Q: The target is an alpha-D-phosphohexomutase C-terminal domain-containing protein from a Verrucomicrobiota bacterium.

Target sequence: MFCEVAAYAKSRGQTVDELLDEVFANFGYFAEKNGSLVFEGAEGAAKIARLAKSYGTDAFSEVLGSRVVNIKNFESDMIEDIEGDLVPKEKMSIFELEDGMRIAVRPSGTEPKIKYYLFAQRRPENGKFDAAELARIKAQVGEKLDRLWDWLQKDAESRMTASDT

Starting binder: HIEEALEELRIARIMYPGPEDEPMVAARALKSYFQAFEDFFESGDDDDDEDFRKLRRIARRALRRLKRILQ

Structure prediction before any mutation:
Amino acid sequence: MFCEVAAYAKSRGQTVDELLDEVFANFGYFAEKNGSLVFEGAEGAAKIARLAKSYGTDAFSEVLGSRVVNIKNFESDMIEDIEGDLVPKEKMSIFELEDGMRIAVRPSGTEPKIKYYLFAQRRPENGKFDAAELARIKAQVGEKLDRLWDWLQKDAESRMTASDT
Amino acid sequence: HIEEALEELRIARIMYPGPEDEPMVAARALKSYFQAFEDFFESGDDDDDEDFRKLRRIARRALRRLKRILQ
Repeated sequence: MFCEVAAYAKSRGQTVDELLDEVFANFGYFAEKNGSLVFEGAEGAAKIARLAKSYGTDAFSEVLGSRVVNIKNFESDMIEDIEGDLVPKEKMSIFELEDGMRIAVRPSGTEPKIKYYLFAQRRPENGKFDAAELARIKAQVGEKLDRLWDWLQKDAESRMTASDT
Repeated sequence: HIEEALEELRIARIMYPGPEDEPMVAARALKSYFQAFEDFFESGDDDDDEDFRKLRRIARRALRRLKRILQ
């Protein structure tokens, strides 16, 4: 497999990294960051359940100055993947932001833990990114993911301290 | 590592379901495969790991798509 990709890139006069950067430059760049929160102690599972529920009852409306424009709930909705296959139901919600950031929130069924999958992307507005622009975009997307994770941790802390309804 | 990479790719495919997303999703799948390949090689594990084989199959499919897109 690795050799097949390298051979294809070579047939185009490219390294593998140059091939991937061509795709990112023409069609857009995205990256991801994962995070988790673990609540220790006898009440950890209850804390996770309350936190997870709060994302439904008091859903994000704005994150880092970007509005939430869509919410996919994989317990209640019929969702298809890019291949057109139905996604099995699970306890996960995905928040789609106006600026292209996306946040998946997944409570663990077996640990007192909640997982977050964070995605950020940038698409070229006209034509494609040149090499210097793509390098800046990669750095900006990475920084944005770090800020998003910091924000989510503070938001989760606020939700836990405001658990009175 | 590989199990988490597979989960990230699964979720990414769900998040980016449109035809306009195919190039980025395919490129990301190849990038995830290469990172897993480097980590797997450095650790000295053999390559008959089930999760590694799954990731390799995803990457092979992604390469086929990129070949069509870049024609």

A: All structures and binding effects here are computed rather than measured.

Q: Tell me whether M15E/A59L gains or loses affinity. The binder's Met15, in helix 1, lies against target Ile94, Arg102, Ile103, Ala104 and Phe119, and its Ala59, in helix 3, touches target Met1.

A: It loses much of its predicted affinity. Glu15 contacts only Arg102, through a salt bridge, while Leu59 still touches Met1. A charge may suit this largely nonpolar patch poorly, or leucine may crowd Met1.

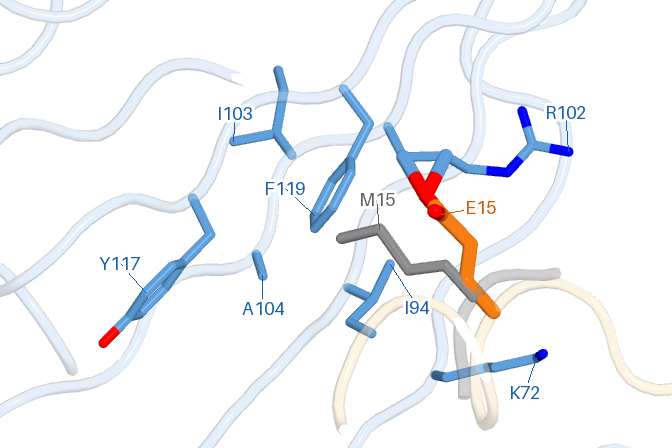
M15E near target Ile94, Arg102 and Phe119, with the old side chain gray, the new orange and target residues blue. These views use one predicted model apiece and draw its polar contacts as dashes; the text counts only contacts that most of the models share.

Q: Would E8R/M24P bind differently from the parent? Glu8 hydrogen-bonds to target Asn34 near Glu32, and Met24, in helix 2, covers target residues Phe27 to Phe30.

A: Yes, more weakly, as modelled. Arg8 pairs with target Glu32 but loses the hydrogen bond, and Pro24 touches only target Phe24. Lost packing and proline's strain on the helix may outweigh the new salt bridge.

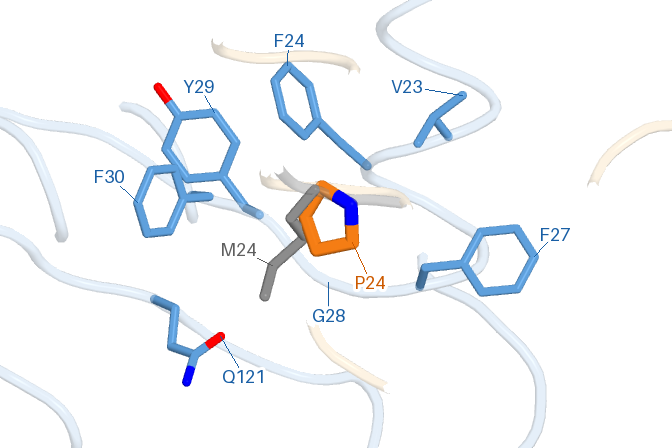
M24P near target Phe24, Phe27 and Phe30.

Q: Suppose R13K/P23M were present. Arg13 forms salt bridges with target Asp81 and Glu83, and Pro23 rests on target Phe27. Is this a poorer binder?

A: Yes, it is predicted to be poorer. Lys13 keeps only the Glu83 bridge, while Met23 adds target Val23. Lysine may span the acidic loop less well than arginine's broad tip.

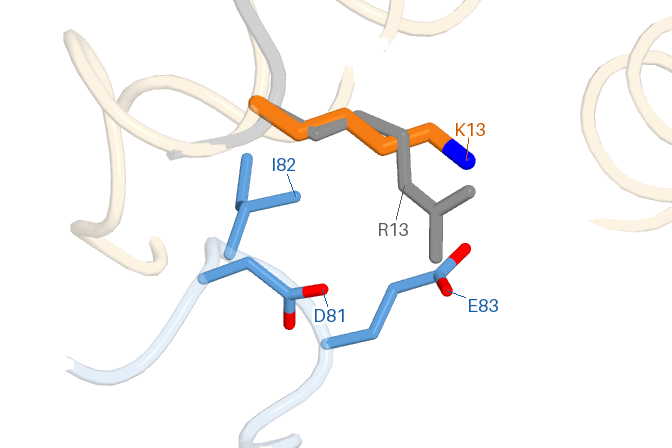
R13K near target Asp81, Ile82 and Glu83.

Q: How does L66Q/L70N change affinity? These helix 3 leucines touch target Val23 and Arg12, respectively.

A: It probably lowers it, by prediction. Gln66 hydrogen-bonds to target Asn26 and Asn70 to target Tyr8, but those bonds may not repay the loss of nonpolar surface.

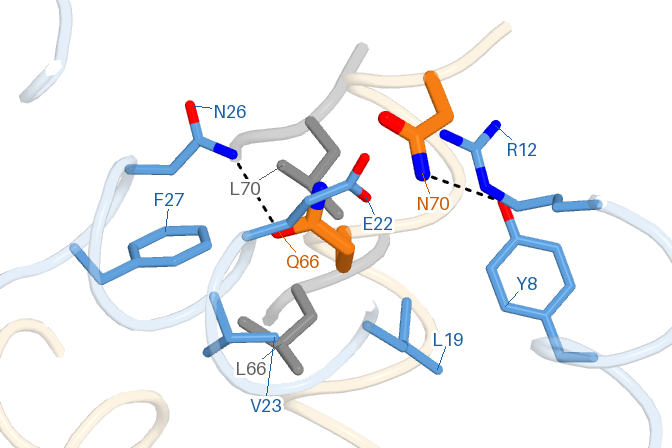
L66Q/L70N near target Tyr8, Arg12, Val23 and Asn26, with the old binder laid onto the new pose.

Q: Is E7Q/Y33L bad news for binding? Glu7 forms a salt bridge with target Arg106, and Tyr33 covers target Met1 and Phe2.

A: Yes, predicted binding suffers. Neutral Gln7 loses the bridge and Leu33 no longer reaches Phe2; either could be responsible.

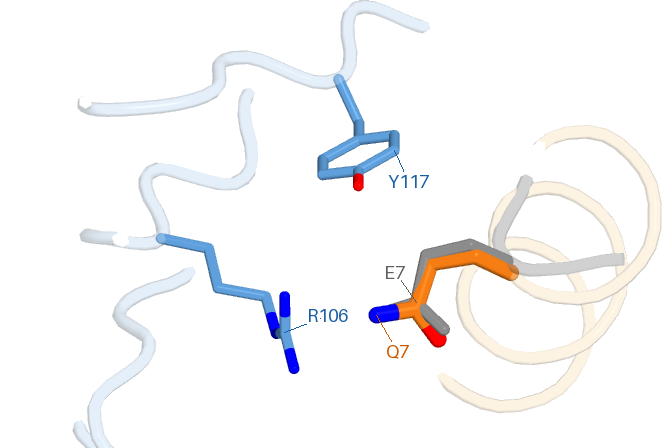
E7Q near target Arg106 and Tyr117.

Q: If we make R28H/F37Y in helix 2, do we lose affinity? Arg28 lies on target Phe30 and forms a salt bridge with target Glu32, while Phe37 has no lasting contact.

A: No, we gain it in the model, and this mutant becomes the parent. His28 stays on Phe30 and hydrogen-bonds to Glu32, while Tyr37 makes no firm contact. Binder Tyr16 also gains Phe30. The compact histidine ring may fit this strand better, though the replacements can't be credited separately.

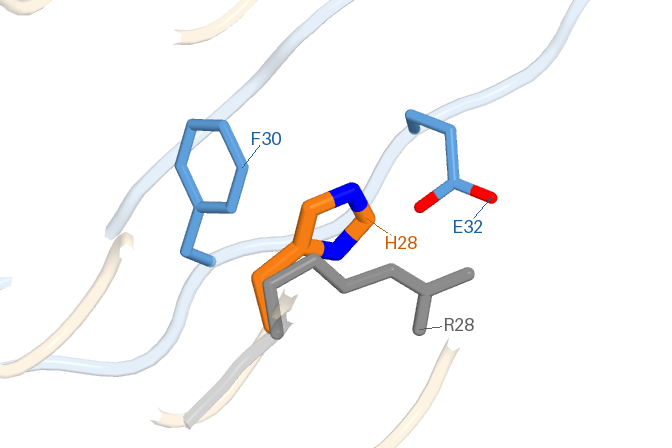
R28H near target Phe30 and Glu32.

Q: Does P17H/K67A gain or lose affinity? Pro17, in a loop, grazes target Ile82, and Lys67, in helix 3, leans on target Tyr8.

A: It loses predicted affinity. His17 meets Ile82 more fully and Ala67 still touches Tyr8, so the contacts explain little. Proline's rigidity may help shape the loop.

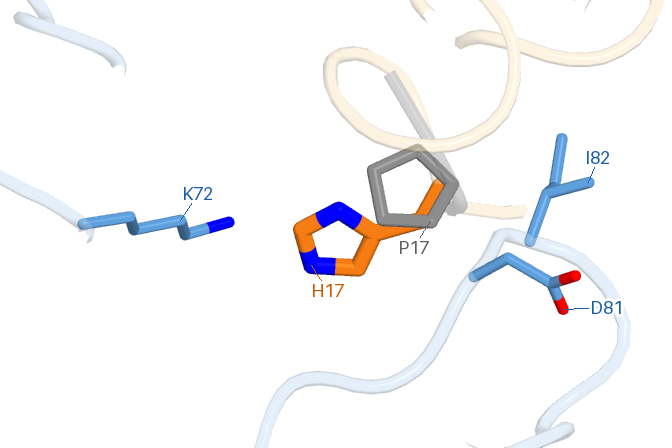
P17H near target Asp81 and Ile82.

Q: Would E4Q/F34L bind any differently? Glu4 bonds to target Lys115 and Tyr117, and Phe34 touches target Phe2, Val5 and Val16.

A: No, predicted binding is essentially unchanged, and the parent stays. Gln4 hydrogen-bonds to target Asn34 instead, and Leu34 keeps only Phe2. Neither old side chain seems essential.

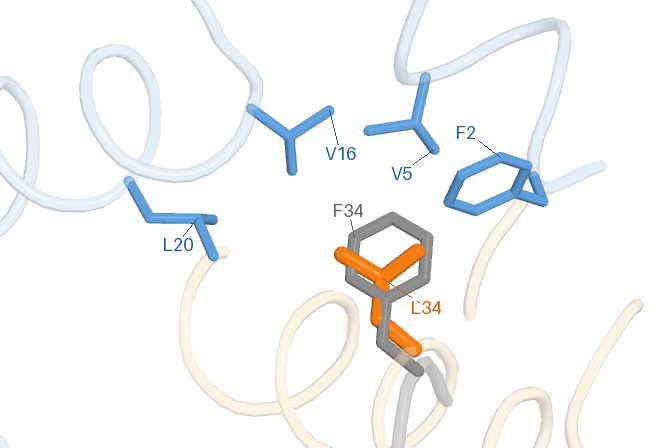
F34L near target Phe2, Val5 and Val16.

Q: Would A59I/K67Y make a poorer binder? Ala59 touches target Met1, and Lys67 target Tyr8.

A: Yes, a far poorer one, as computed. Both keep their partners, but binder Leu63 loses Met1. Extra bulk may displace helix 3, which would also fit the earlier mutant containing A59L.

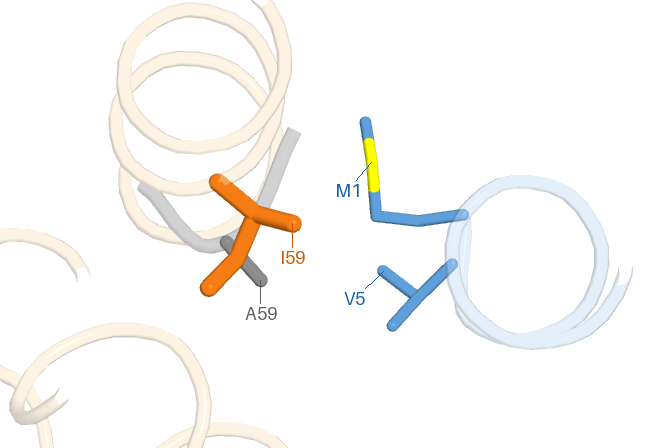
A59I near target Met1 and Val5.

Q: How does L30F/L66F change affinity? Leu30, in helix 2, sits on target Val5 and Leu20, and Leu66 on target Val23.

A: It is predicted to fall sharply. Phe30 adds target Phe2 and Val16, and Phe66 adds Leu20, yet the binder's distant Glu4 loses its bonds to Lys115 and Tyr117. The rings may wedge the binder out of position.

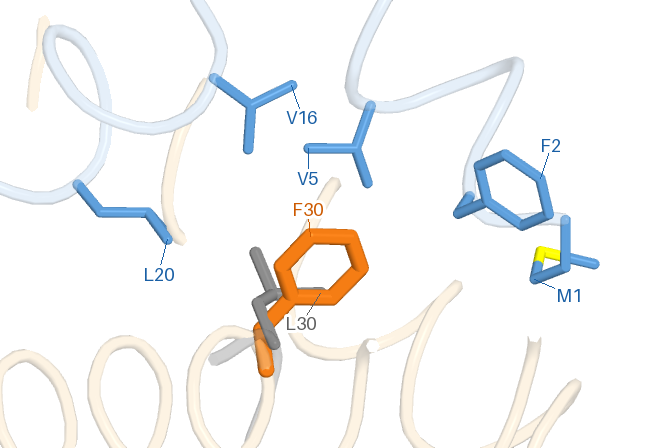
L30F near target Phe2, Val5, Val16 and Leu20.

Q: Is I14L/F34D bad news? Ile14, in helix 1, touches target Phe74, and Phe34 meets target Phe2, Val5 and Val16.

A: No, the prediction is neutral, and the parent stays. Leu14 adds target Val87, while Asp34 has no lasting contact. Position 34 seems dispensable, unless Leu14 compensates.

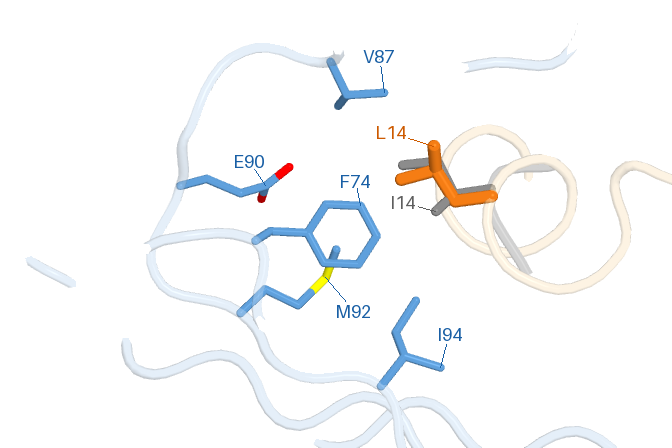
I14L near target Phe74 and Val87.

Q: With E8Q/I14V, do we lose affinity? Glu8 hydrogen-bonds to target Asn34 and touches Glu32 and Phe119, while Ile14 meets target Phe74.

A: Yes, modelled affinity falls. Gln8 avoids the like charge of Glu32 but loses the hydrogen bond, as Arg8 does. Val14 gains neighbors, including target Asp81 and Val87, so position 8 is a plausible but unproven cause.

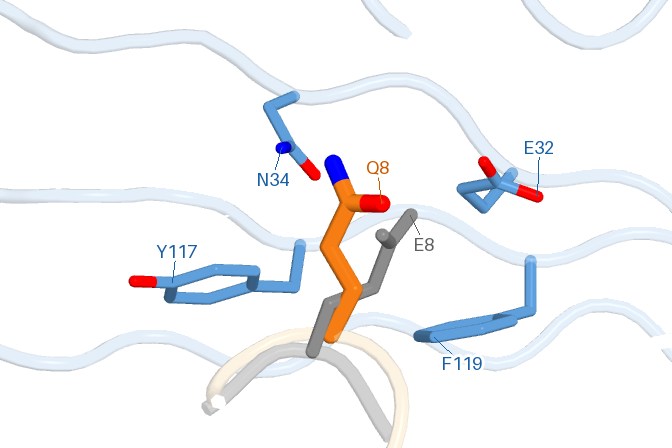
E8Q near target Glu32, Asn34 and Phe119.

Q: Does M15W/M24W gain or lose? Met15 occupies the target patch around Ile94, Ala104 and Phe119, and Met24 touches target Phe27, Gly28, Phe30 and Gln121.

A: It loses heavily in the prediction. Trp15 slips off Ala104 and Phe119 toward Phe30, Trp24 keeps only Phe30, and binder Tyr16 loses its hydrogen bond to target Gly100. The rings are probably too large here.

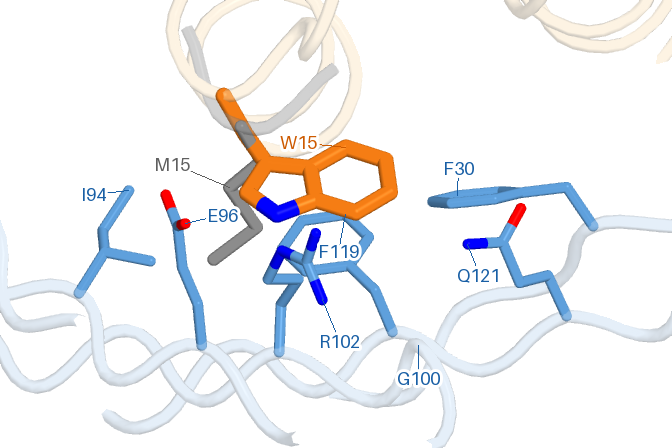
M15W near target Phe30, Ile94, Arg102 and Phe119.

Q: Would I11M/L63P bind differently? Ile11, in helix 1, lies on target Met92, Tyr117 and Phe119, and Leu63, in helix 3, on target Met1, Glu4, Val5 and Tyr8.

A: Yes, far more weakly, as modelled. Met11 keeps the same partners, but Pro63 retains only Val5. Proline is the likelier cause, since it removes packing and tends to break helices.

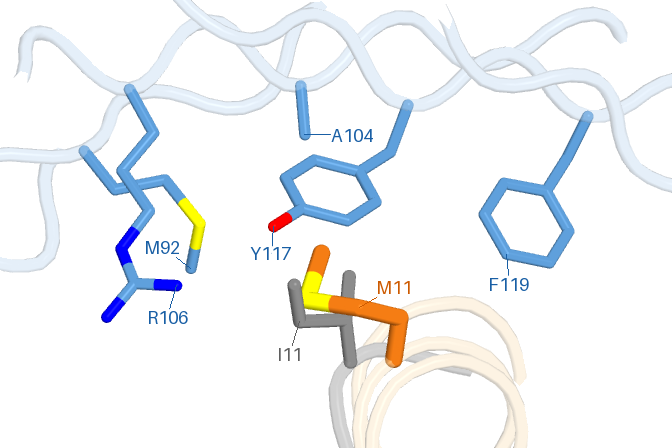
I11M near target Met92, Tyr117 and Phe119.

Q: Suppose P17M/L30M were present, with Pro17 only brushing target Ile82 and Leu30 on target Val5 and Leu20. Is the binder poorer?

A: Yes, it is expected to be. Met17 spreads over target Glu80, Asp81 and Ile82, and Met30 keeps its partners. The contacts offer no clear reason, though a looser loop would fit both replacements of Pro17.

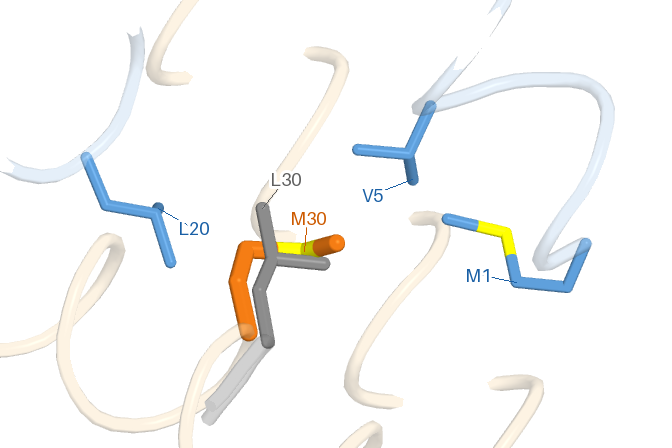
L30M near target Val5 and Leu20.

Q: How does P23L/A27S change affinity? In helix 2, Pro23 touches target Phe27, and Ala27 nestles against target Val23 and Phe24.

A: Computed affinity drops steeply. Leu23 stays on Phe27, but Ser27 hardly meets the target. A hydroxyl may suit this nonpolar spot badly, though losing Pro23 could also matter.

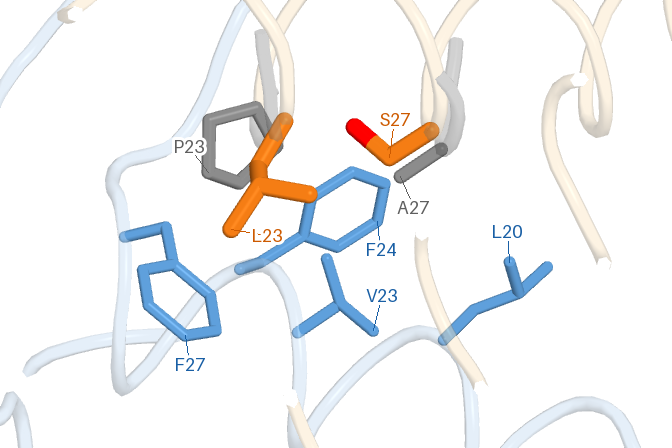
P23L/A27S near target Val23, Phe24 and Phe27.

Q: Is M15A/F34L bad news? Met15 covers target Ile94, Arg102, Ile103, Ala104 and Phe119, and Phe34 touches target Phe2, Val5 and Val16.

A: No, predicted binding rises, and this becomes the parent. Ala15 keeps Phe119 and a backbone hydrogen bond to Arg102, while Leu34 keeps Phe2 and Val16. Binder Tyr33 gains a hydrogen bond to Phe2's backbone, and binder Pro19 reaches target Ile82. Smaller side chains may let the binder settle better. The earlier neutral mutant with F34L hints that Ala15 matters, without isolating it.

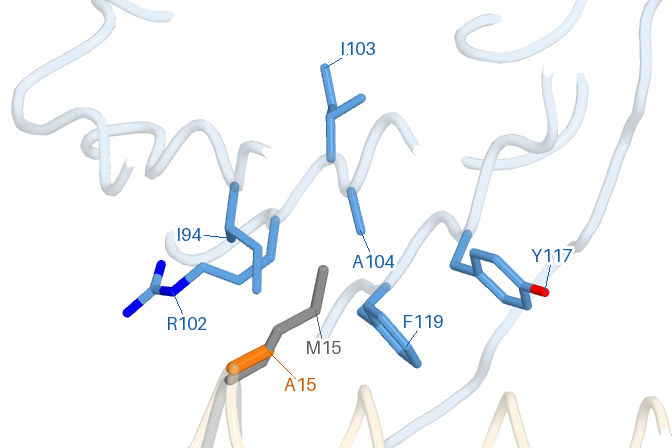
M15A near target Ile94, Arg102 and Phe119.

Q: If we make K31W/Y37W in helix 2, do we lose affinity? Lys31 touches target Leu20, and Tyr37 now touches target Phe2.

A: Yes, predicted affinity falls. The tryptophans find no new partners and binder Tyr33 loses its bond to Phe2, so their bulk may disturb the fit.

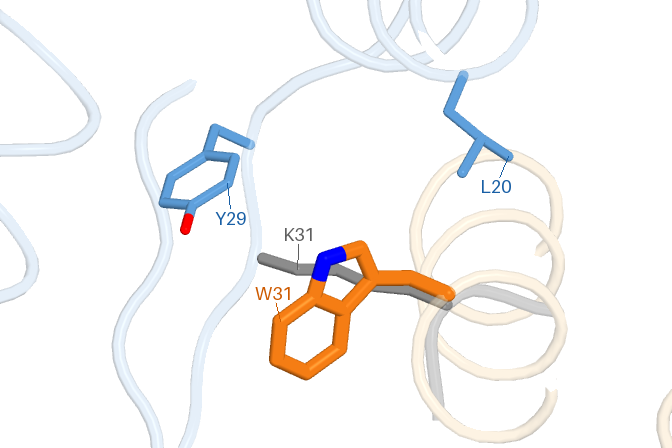
K31W near target Leu20 and Tyr29.

Q: Does I14L/I69A gain or lose affinity? Ile14 touches target Phe74, and Ile69, in helix 3, target Phe27.

A: Neither; predicted affinity is about the same, and the parent stays. Leu14 again adds target Val87, and Ala69 still touches Phe27, suggesting both positions have some latitude.

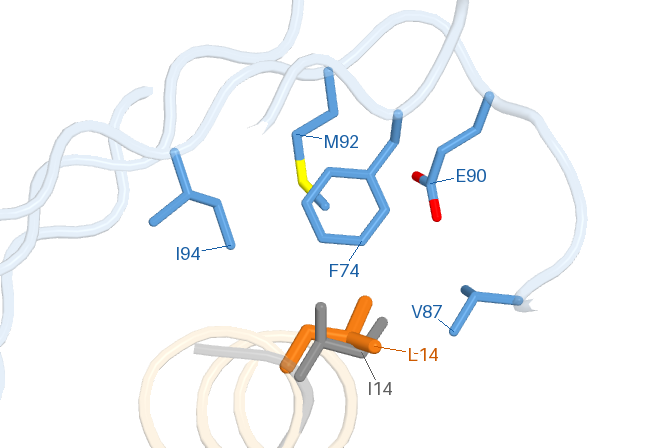
I14L near target Phe74 and Val87.

Q: Which design comes out best?

A: The predictions favor the starting binder with M15A/R28H/F34L/F37Y.

Final sequence: HIEEALEELRIARIAYPGPEDEPMVAAHALKSYLQAYEDFFESGDDDDDEDFRKLRRIARRALRRLKRILQ

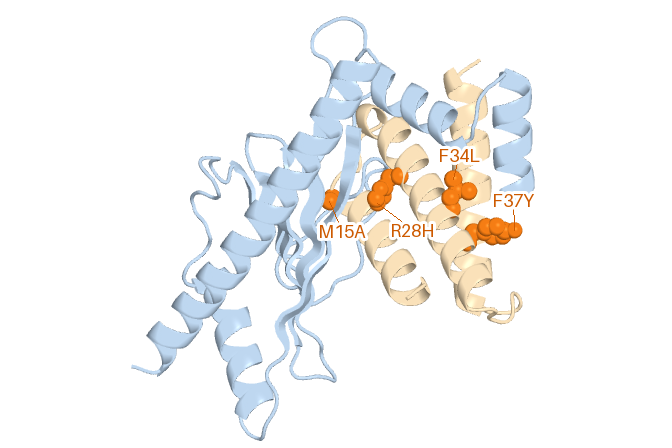
The final complex, with the target pale blue, the binder pale orange and side chains that differ from the start as orange spheres.

Q: What does this target want from a binder?

A: The predictions favor snug nonpolar packing, although paired replacements leave individual preferences as inferences. On the target's sheet, binder Ile11 covers Met92, Tyr117 and Phe119, small Ala15 sits by Arg102, and Tyr16, flexible Met24 and His28 gather around Phe30. Against the target's helices, the favored binder residues are alanine at 27 and 59, leucine at 30, 63, 66 and 70, and tyrosine at 33.

For polar contacts, they favor binder Glu7 opposite target Arg106, His28 opposite target Glu32, and keeping the binder's Glu8 and Arg13. Binder prolines 17 and 23 also look worth keeping, while positions 4, 34 and 69 seem tolerant, and 14 accepts leucine.

They argue against extra bulk at binder positions 15, 24, 30, 31, 59 and 66, polar groups at 27, 66 and 70, a negative charge at 15, and new prolines inside helices. Added contacts alone often fail to improve predicted binding, and the best design has smaller side chains at 15, 28 and 34.